Sequence changes in a minibinder against a Prosthecochloris plasmid stabilization protein

The binder covered a surface of the Prosthecochloris plasmid stabilization protein formed by two helices and the neighbouring strands. That surface offered aromatic and aliphatic side chains, interspersed with acidic and basic ones. The binder, a 63-residue minibinder, lay across it mainly through its first helix.

Target sequence: MNVYFSALAQKELQEAVSYYDEISPVLGDELLREVEQAKSNILSFPFAWSSAGKEQRKYVLPRFPYLIIYKVYCDRVVVAAFAHQHRLPEDYINRK

Starting binder sequence: QSAFEEASIIFELRTKIRLKMREKLEKAGISEETAGEILSEFMKILRKMTMEELEKLLEKLKQ

All structures and effects described here were computed, and none was confirmed by experiment. Each design was built on, and compared with, the best sequence up to that point, called the incumbent. All changes were made in the binder.

Design 1. T15I changed a threonine in the first helix that rested against target L32. With this change, predicted binding went up sharply. The isoleucine kept the contact with L32 and also reached target E36, while binder R22 came close to the like-charged target R33. Isoleucine is branched like threonine but larger and wholly nonpolar, so it probably covered the leucine and the aliphatic stem of the glutamate better. This design became the incumbent.

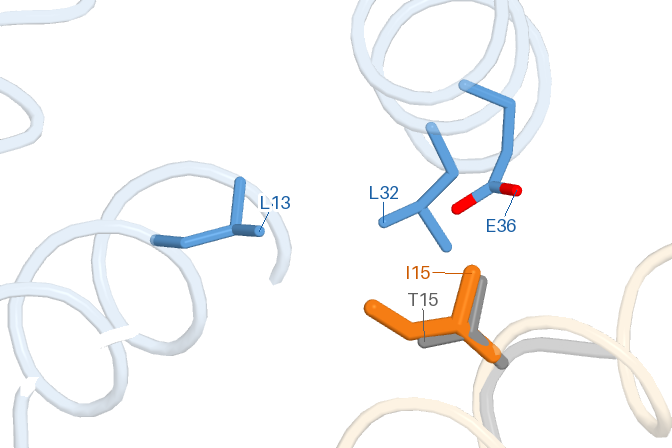
T15I with target L13, L32 and E36, showing the old side chain in gray, the new one in orange and the target residues in blue. Each close-up shows one of several predicted models, with close polar atoms joined by dashes; the text counts only contacts that most of the models share.

Design 2. T50N changed a binder loop residue that made no consistent contact with the target. Given this change, the binder was expected to bind about as well as before. The asparagine also stayed off the target. Elsewhere, binder E12 settled against target K39, and binder R22 no longer approached target R33. An exchange of small polar residues outside the interface presumably had little to act on, and it was not kept.

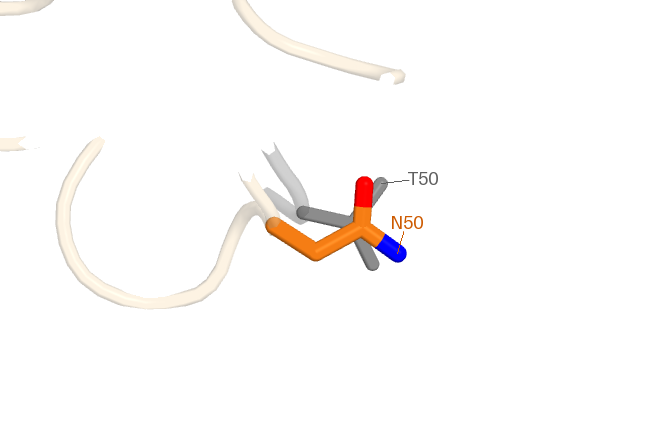
T50N, with no target residue near enough to be drawn.

Design 3. I15Y and R22H were introduced together in the first helix. I15 had touched target L32 and E36, and R22 had lain against target D29 in a salt bridge, close to target R33. Adding the pair made no appreciable difference to modelled binding. The tyrosine touched target V17 and L32 but not E36. The histidine hydrogen-bonded to D29 and reached target P25 and V26, while binder F11 lost its contacts with target F5 and Q14. Gains and losses may have cancelled, but the effects of the two changes could not be separated. The incumbent was retained.

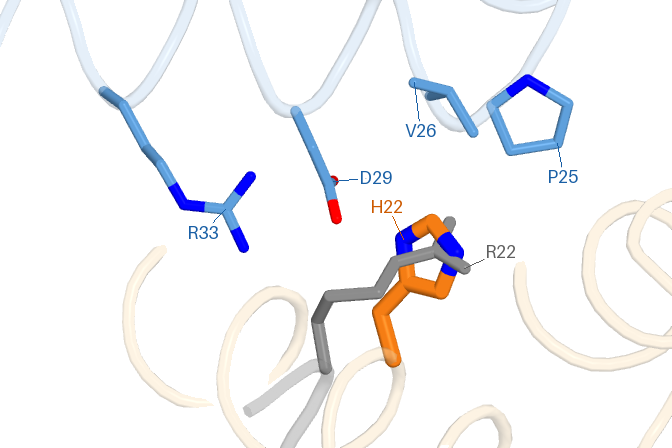
R22H with target P25, V26, D29 and R33.

Design 4. S8I changed a first-helix serine that sat against target Y4 and hydrogen-bonded to the backbone of target F5. Predicted binding fell steeply with this change. The model could no longer place the binder with confidence, so no new contacts could be assigned. Isoleucine has no hydroxyl to offer the backbone, and its bulk probably did not fit where the helix ran close to the target strand. The change was discarded.

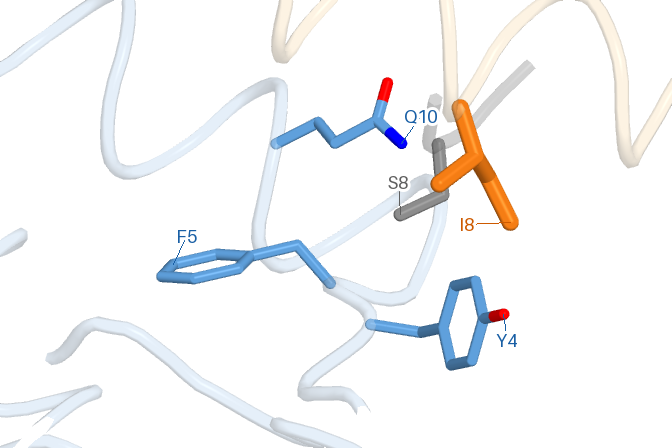
S8I with target Y4, F5 and Q10.

Design 5. R18L changed a first-helix arginine that formed salt bridges with target D21 and D29 and lay against target L32. Carrying this change, the binder was predicted to bind far worse, and its position on the target became uncertain. Leucine could in principle supply nonpolar contact with L32, but it could not pair with either aspartate. The loss of a long, positively charged side chain between two acidic residues was the likely cause, and R18 was kept.

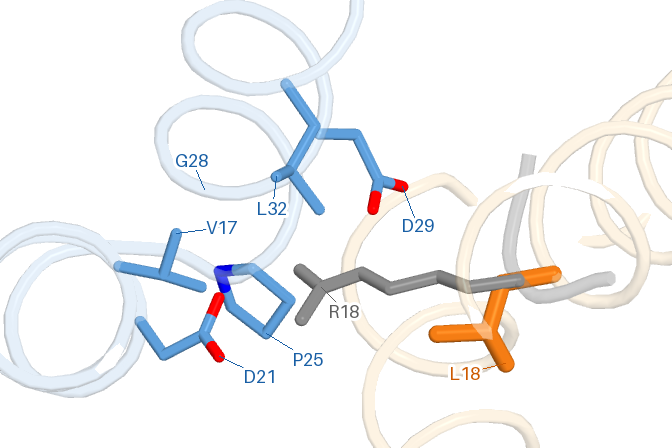
R18L, laid onto the earlier design's pose, with target V17, D21, P25, G28, D29 and L32.

Design 6. F11L changed a first-helix phenylalanine whose ring touched target F5, Q10, L13 and Q14. The change left computed binding essentially as it was. The leucine retained Q10 and Q14 but fell short of F5 and L13, and binder F4 lost its contact with target Y4. A fairly large nonpolar side chain apparently sufficed here, even without an aromatic ring. As it offered no advantage, the incumbent stood.

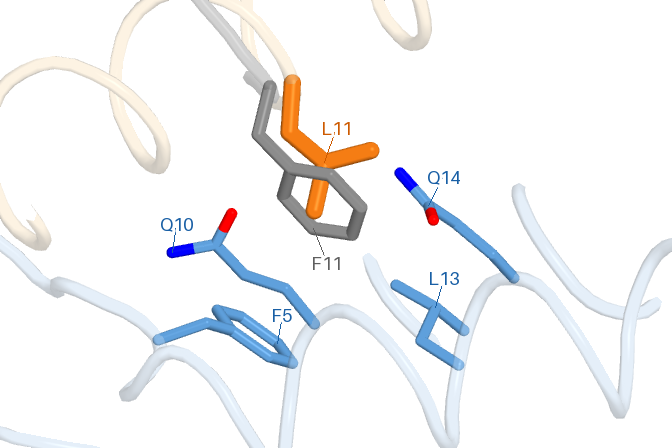
F11L with target F5, Q10, L13 and Q14.

Design 7. L19Y changed a first-helix leucine in contact with target L32 and R33. With tyrosine in its place, predicted binding went down. The new side chain touched only L32, and contacts shifted along the interface. At one end, binder R18 hydrogen-bonded to the backbone of target P25, binder R22 met P25, and binder E32 hydrogen-bonded to target S24. At the other, binder E5 lost its salt bridge to target R76, binder S8 lost its hydrogen bond to target F5, and binder F11 parted from F5. The larger ring may have tilted the helix away from the target strands, at a cost the new contacts did not repay. The change was dropped.

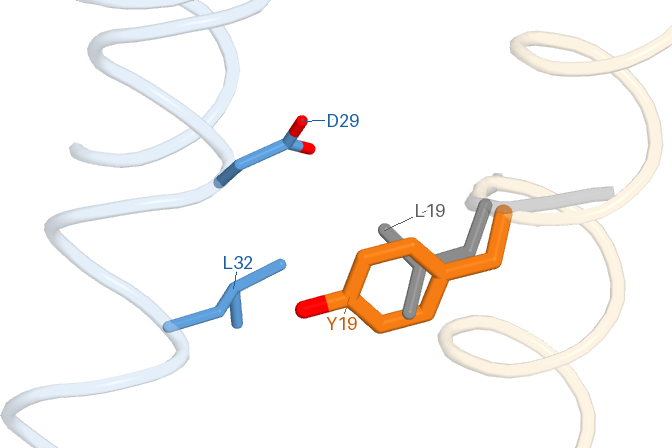
L19Y with target D29 and L32, the old binder laid onto the new pose.

Design 8. F4Y and A7F were combined near the start of the first helix. Binder F4 had been seated against target Y4 and V78, whereas binder A7 only grazed target Q10. A binder with both changes was expected to bind much more weakly, and no reliable arrangement of the complex emerged. One change added a hydroxyl at a largely nonpolar contact, and the other replaced a methyl side chain with a large one beside the target helix. Either or both could have disrupted the fit. Neither was carried forward.

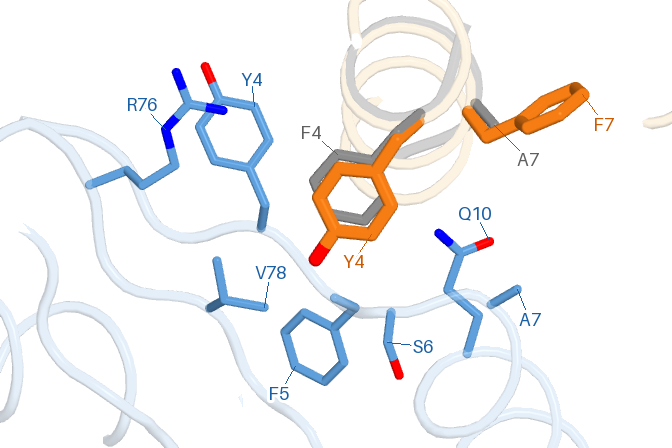
F4Y and A7F with target Y4, F5, S6, A7, Q10, R76 and V78.

Design 9. S8T changed the serine that lay against target Y4 and bonded to the backbone of target F5. Adding this change made modelled binding far weaker and left the binder without a well-defined placement. Threonine keeps the hydroxyl and adds only a methyl group, so hydrogen-bonding ability alone was evidently not enough. Taken with S8I, the result suggested that the site had no room for a branched side chain, although the lower helix propensity of threonine may also have contributed. The serine stayed.

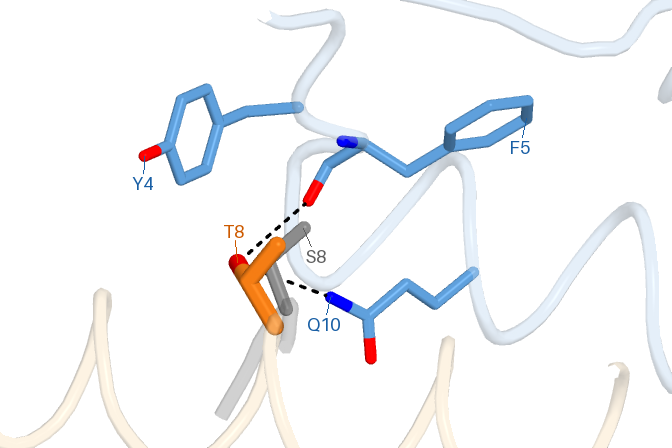
S8T with target Y4, F5 and Q10.

Design 10. E32Q changed a glutamate in the binder's second helix that touched target V26. Predicted binding stayed about level. The glutamine made the same contact with V26. That contact probably depended on the length and aliphatic portion of the side chain, which the two residues share, rather than on charge. The incumbent was unchanged.

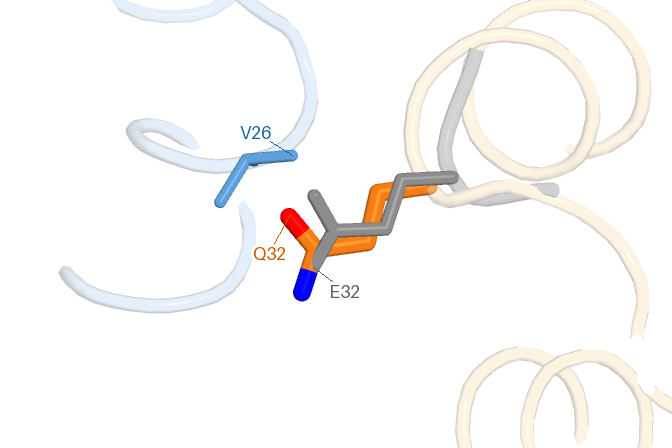
E32Q with target V26.

Design 11. F11T changed the phenylalanine that spanned target F5, Q10, L13 and Q14. Given threonine there, the binder was predicted to bind far worse, and the model lost confidence in how the two chains met. Since leucine had been tolerated, the missing aromatic ring was unlikely to be the whole explanation. Threonine was probably too short and too polar to cover this patch. F11 was retained.

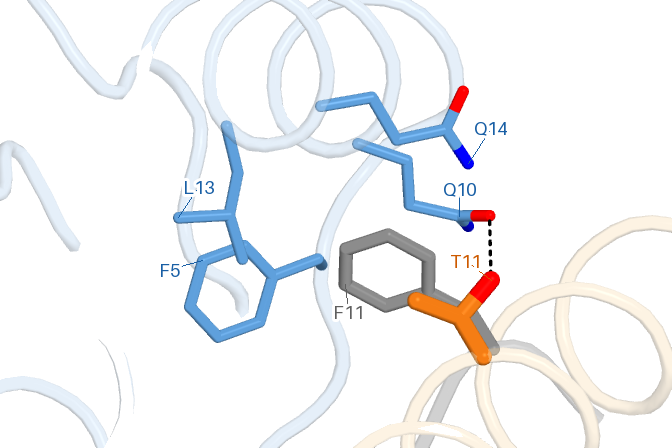
F11T with target F5, Q10, L13 and Q14.

Design 12. Q1M changed the binder's N-terminal residue, which lay just ahead of the first helix and had no persistent contact with the target. The change made computed binding tighter. The methionine did not engage the target either, and the only new contact was between binder E12 and target K39. The same contact had appeared with T50N without benefit, so the contacts did not explain the gain. This design became the incumbent, carrying Q1M and T15I.

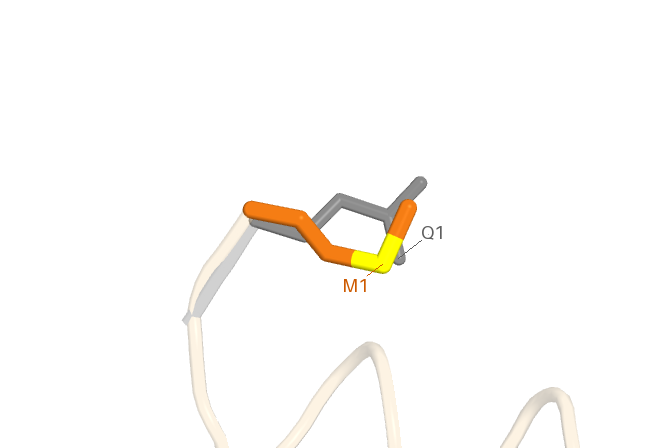
Q1M, with no target residue near enough to be drawn.

Design 13. R18V changed the arginine that bridged target D21 and D29 and leaned on target L32. Predicted binding dropped sharply, and the complex could not be modelled with confidence. Valine, like leucine before it, was uncharged and much shorter than arginine. The two results together suggested that this acidic site required charge and reach, and that nonpolar contact was no substitute. The change was rejected.

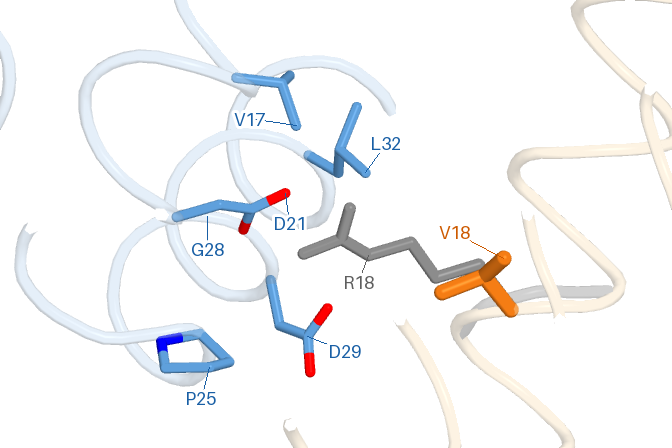
R18V, laid onto the earlier design's pose, with target V17, D21, P25, G28, D29 and L32.

Design 14. S8F and K16H were made together in the first helix. S8 had contacted target Y4 and the backbone of target F5, while K16 had only brushed target E36. With the two changes, the binder was expected to bind far more weakly, and it had no dependable position on the target. A phenyl ring at position 8 would plausibly crowd a site where isoleucine and threonine had each been poorly tolerated. K16H was not examined alone, however, so its share remained unknown. Both changes were set aside.

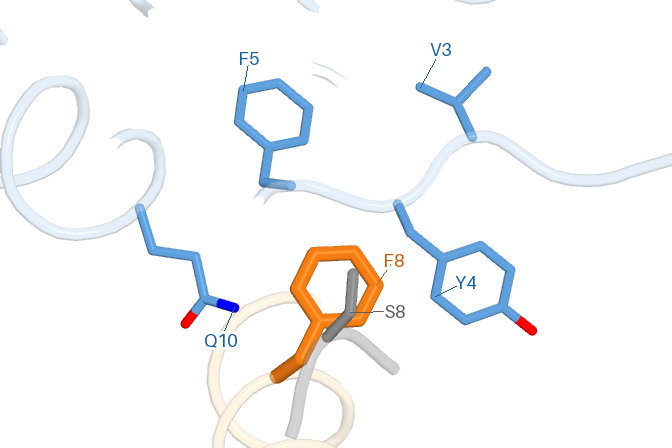
S8F with target V3, Y4, F5 and Q10.

Design 15. R22S changed the first-helix arginine that lay along target D29 and formed a salt bridge with it. Adding this change strengthened predicted binding. The serine hydrogen-bonded to D29 in place of the salt bridge. Because binder R18 already paired with that aspartate, a second positive charge may have been unnecessary, particularly near target R33, which R22 had approached in some models. This reading was consistent with the neutral result for the design containing R22H, which also hydrogen-bonded to D29. R22S joined Q1M and T15I in the new incumbent.

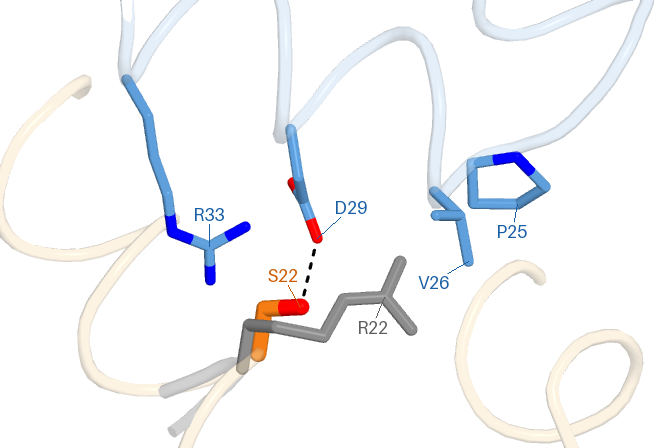
R22S with target P25, V26, D29 and R33.

Design 16. R47E reversed the charge of a second-helix residue that had no regular contact with the target. Modelled binding hardly moved. The glutamate likewise stayed clear of the target, and binder E12 lost a contact with target F5. The position was probably too far from the interface for its charge to matter, and the change was not adopted.

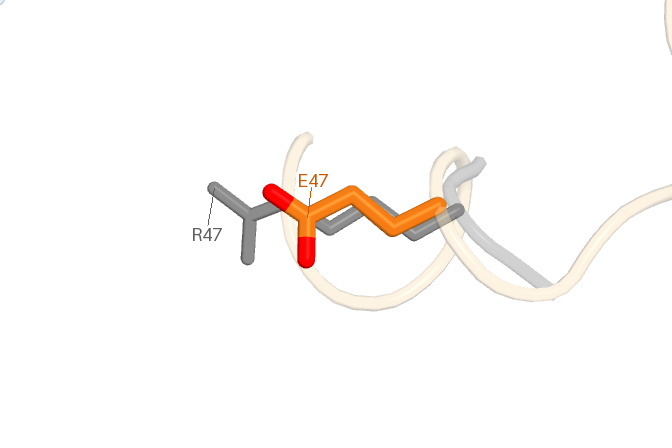
R47E, with no target residue near enough to be drawn.

Design 17. I30T changed an isoleucine in the loop between the binder's first two helices, where it made no lasting contact with the target. With this change, the binder was predicted to bind no differently. The threonine made no such contact either, and the loop apparently accommodated the smaller, more polar residue without disturbing the binding face. The incumbent was kept.

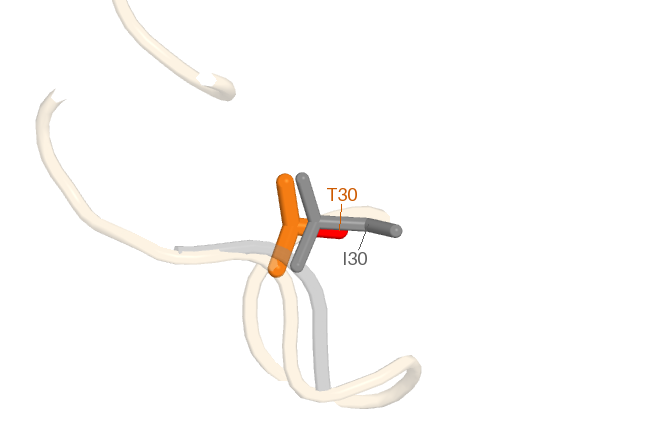
I30T, with no target residue near enough to be drawn.

Design 18. E12S and I17L were introduced together in the first helix. E12 had touched target F5 and K39 and formed a salt bridge with K39, but it also sat close to the like-charged target E36. I17 had no sustained contact with the target. Adding the pair made computed binding tighter. The serine hydrogen-bonded to K39, and the leucine remained off the target. Removing the negative charge may have relieved repulsion from E36 while preserving a polar link to K39, and leucine, which favors helices more than isoleucine does, may have steadied the binder. Neither change was tested alone, and both were carried into the new incumbent.

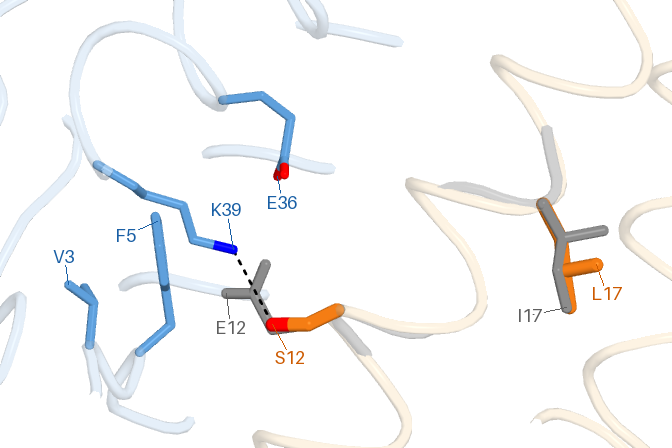
E12S and I17L with target V3, F5, E36 and K39.

The best design overall was design 18, which carried Q1M, E12S, T15I, I17L and R22S. It was predicted to bind far better than the starting binder, and its interface was modelled with confidence.

Final binder sequence: MSAFEEASIIFSLRIKLRLKMSEKLEKAGISEETAGEILSEFMKILRKMTMEELEKLLEKLKQ

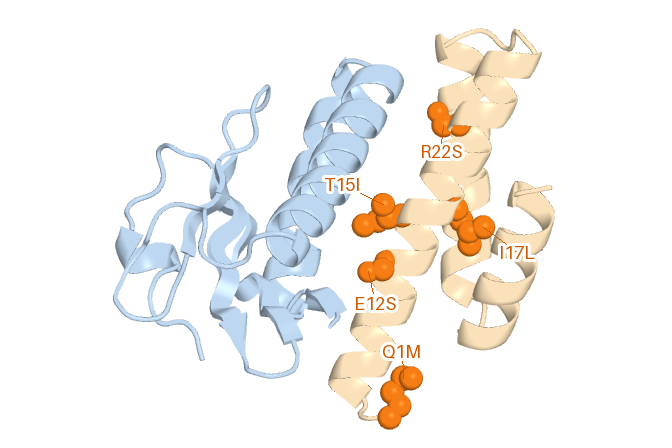
The whole final complex, with the target in pale blue, the binder in pale orange and the side chains that differ from the start as orange spheres.

Taken together, the predictions favored a binder that met this target along one face of its first helix, with positions 8, 11, 15, 18 and 19 most clearly carrying the interface. Position 8 called for a small, unbranched serine bonded to the backbone of target F5, and position 18 for an arginine spanning target D21 and D29. Between and beside these anchors, the predictions favored sizeable nonpolar side chains: phenylalanine or leucine at 11 against the first target helix, isoleucine at 15 over target L32 and E36, and leucine at 19 against target L32 and R33. Binder F4 and I9 against target Y4, and the salt bridge from binder E5 to target R76, completed the strand end, although their individual contributions were not isolated.

Where the target presented opposite charges side by side, the predictions leaned toward a small, neutral hydrogen-bonding residue. Serine was favored at 22, near target D29 and R33, and less certainly at 12, near target E36 and K39. Methionine at 1 was favored for no evident structural reason, while the changes at 30, 32, 47 and 50 mattered little. The predictions argued against added bulk or branching at 8, a small polar residue at 11, an uncharged aliphatic residue at 18, tyrosine at 19, and the combination of tyrosine at 4 with phenylalanine at 7.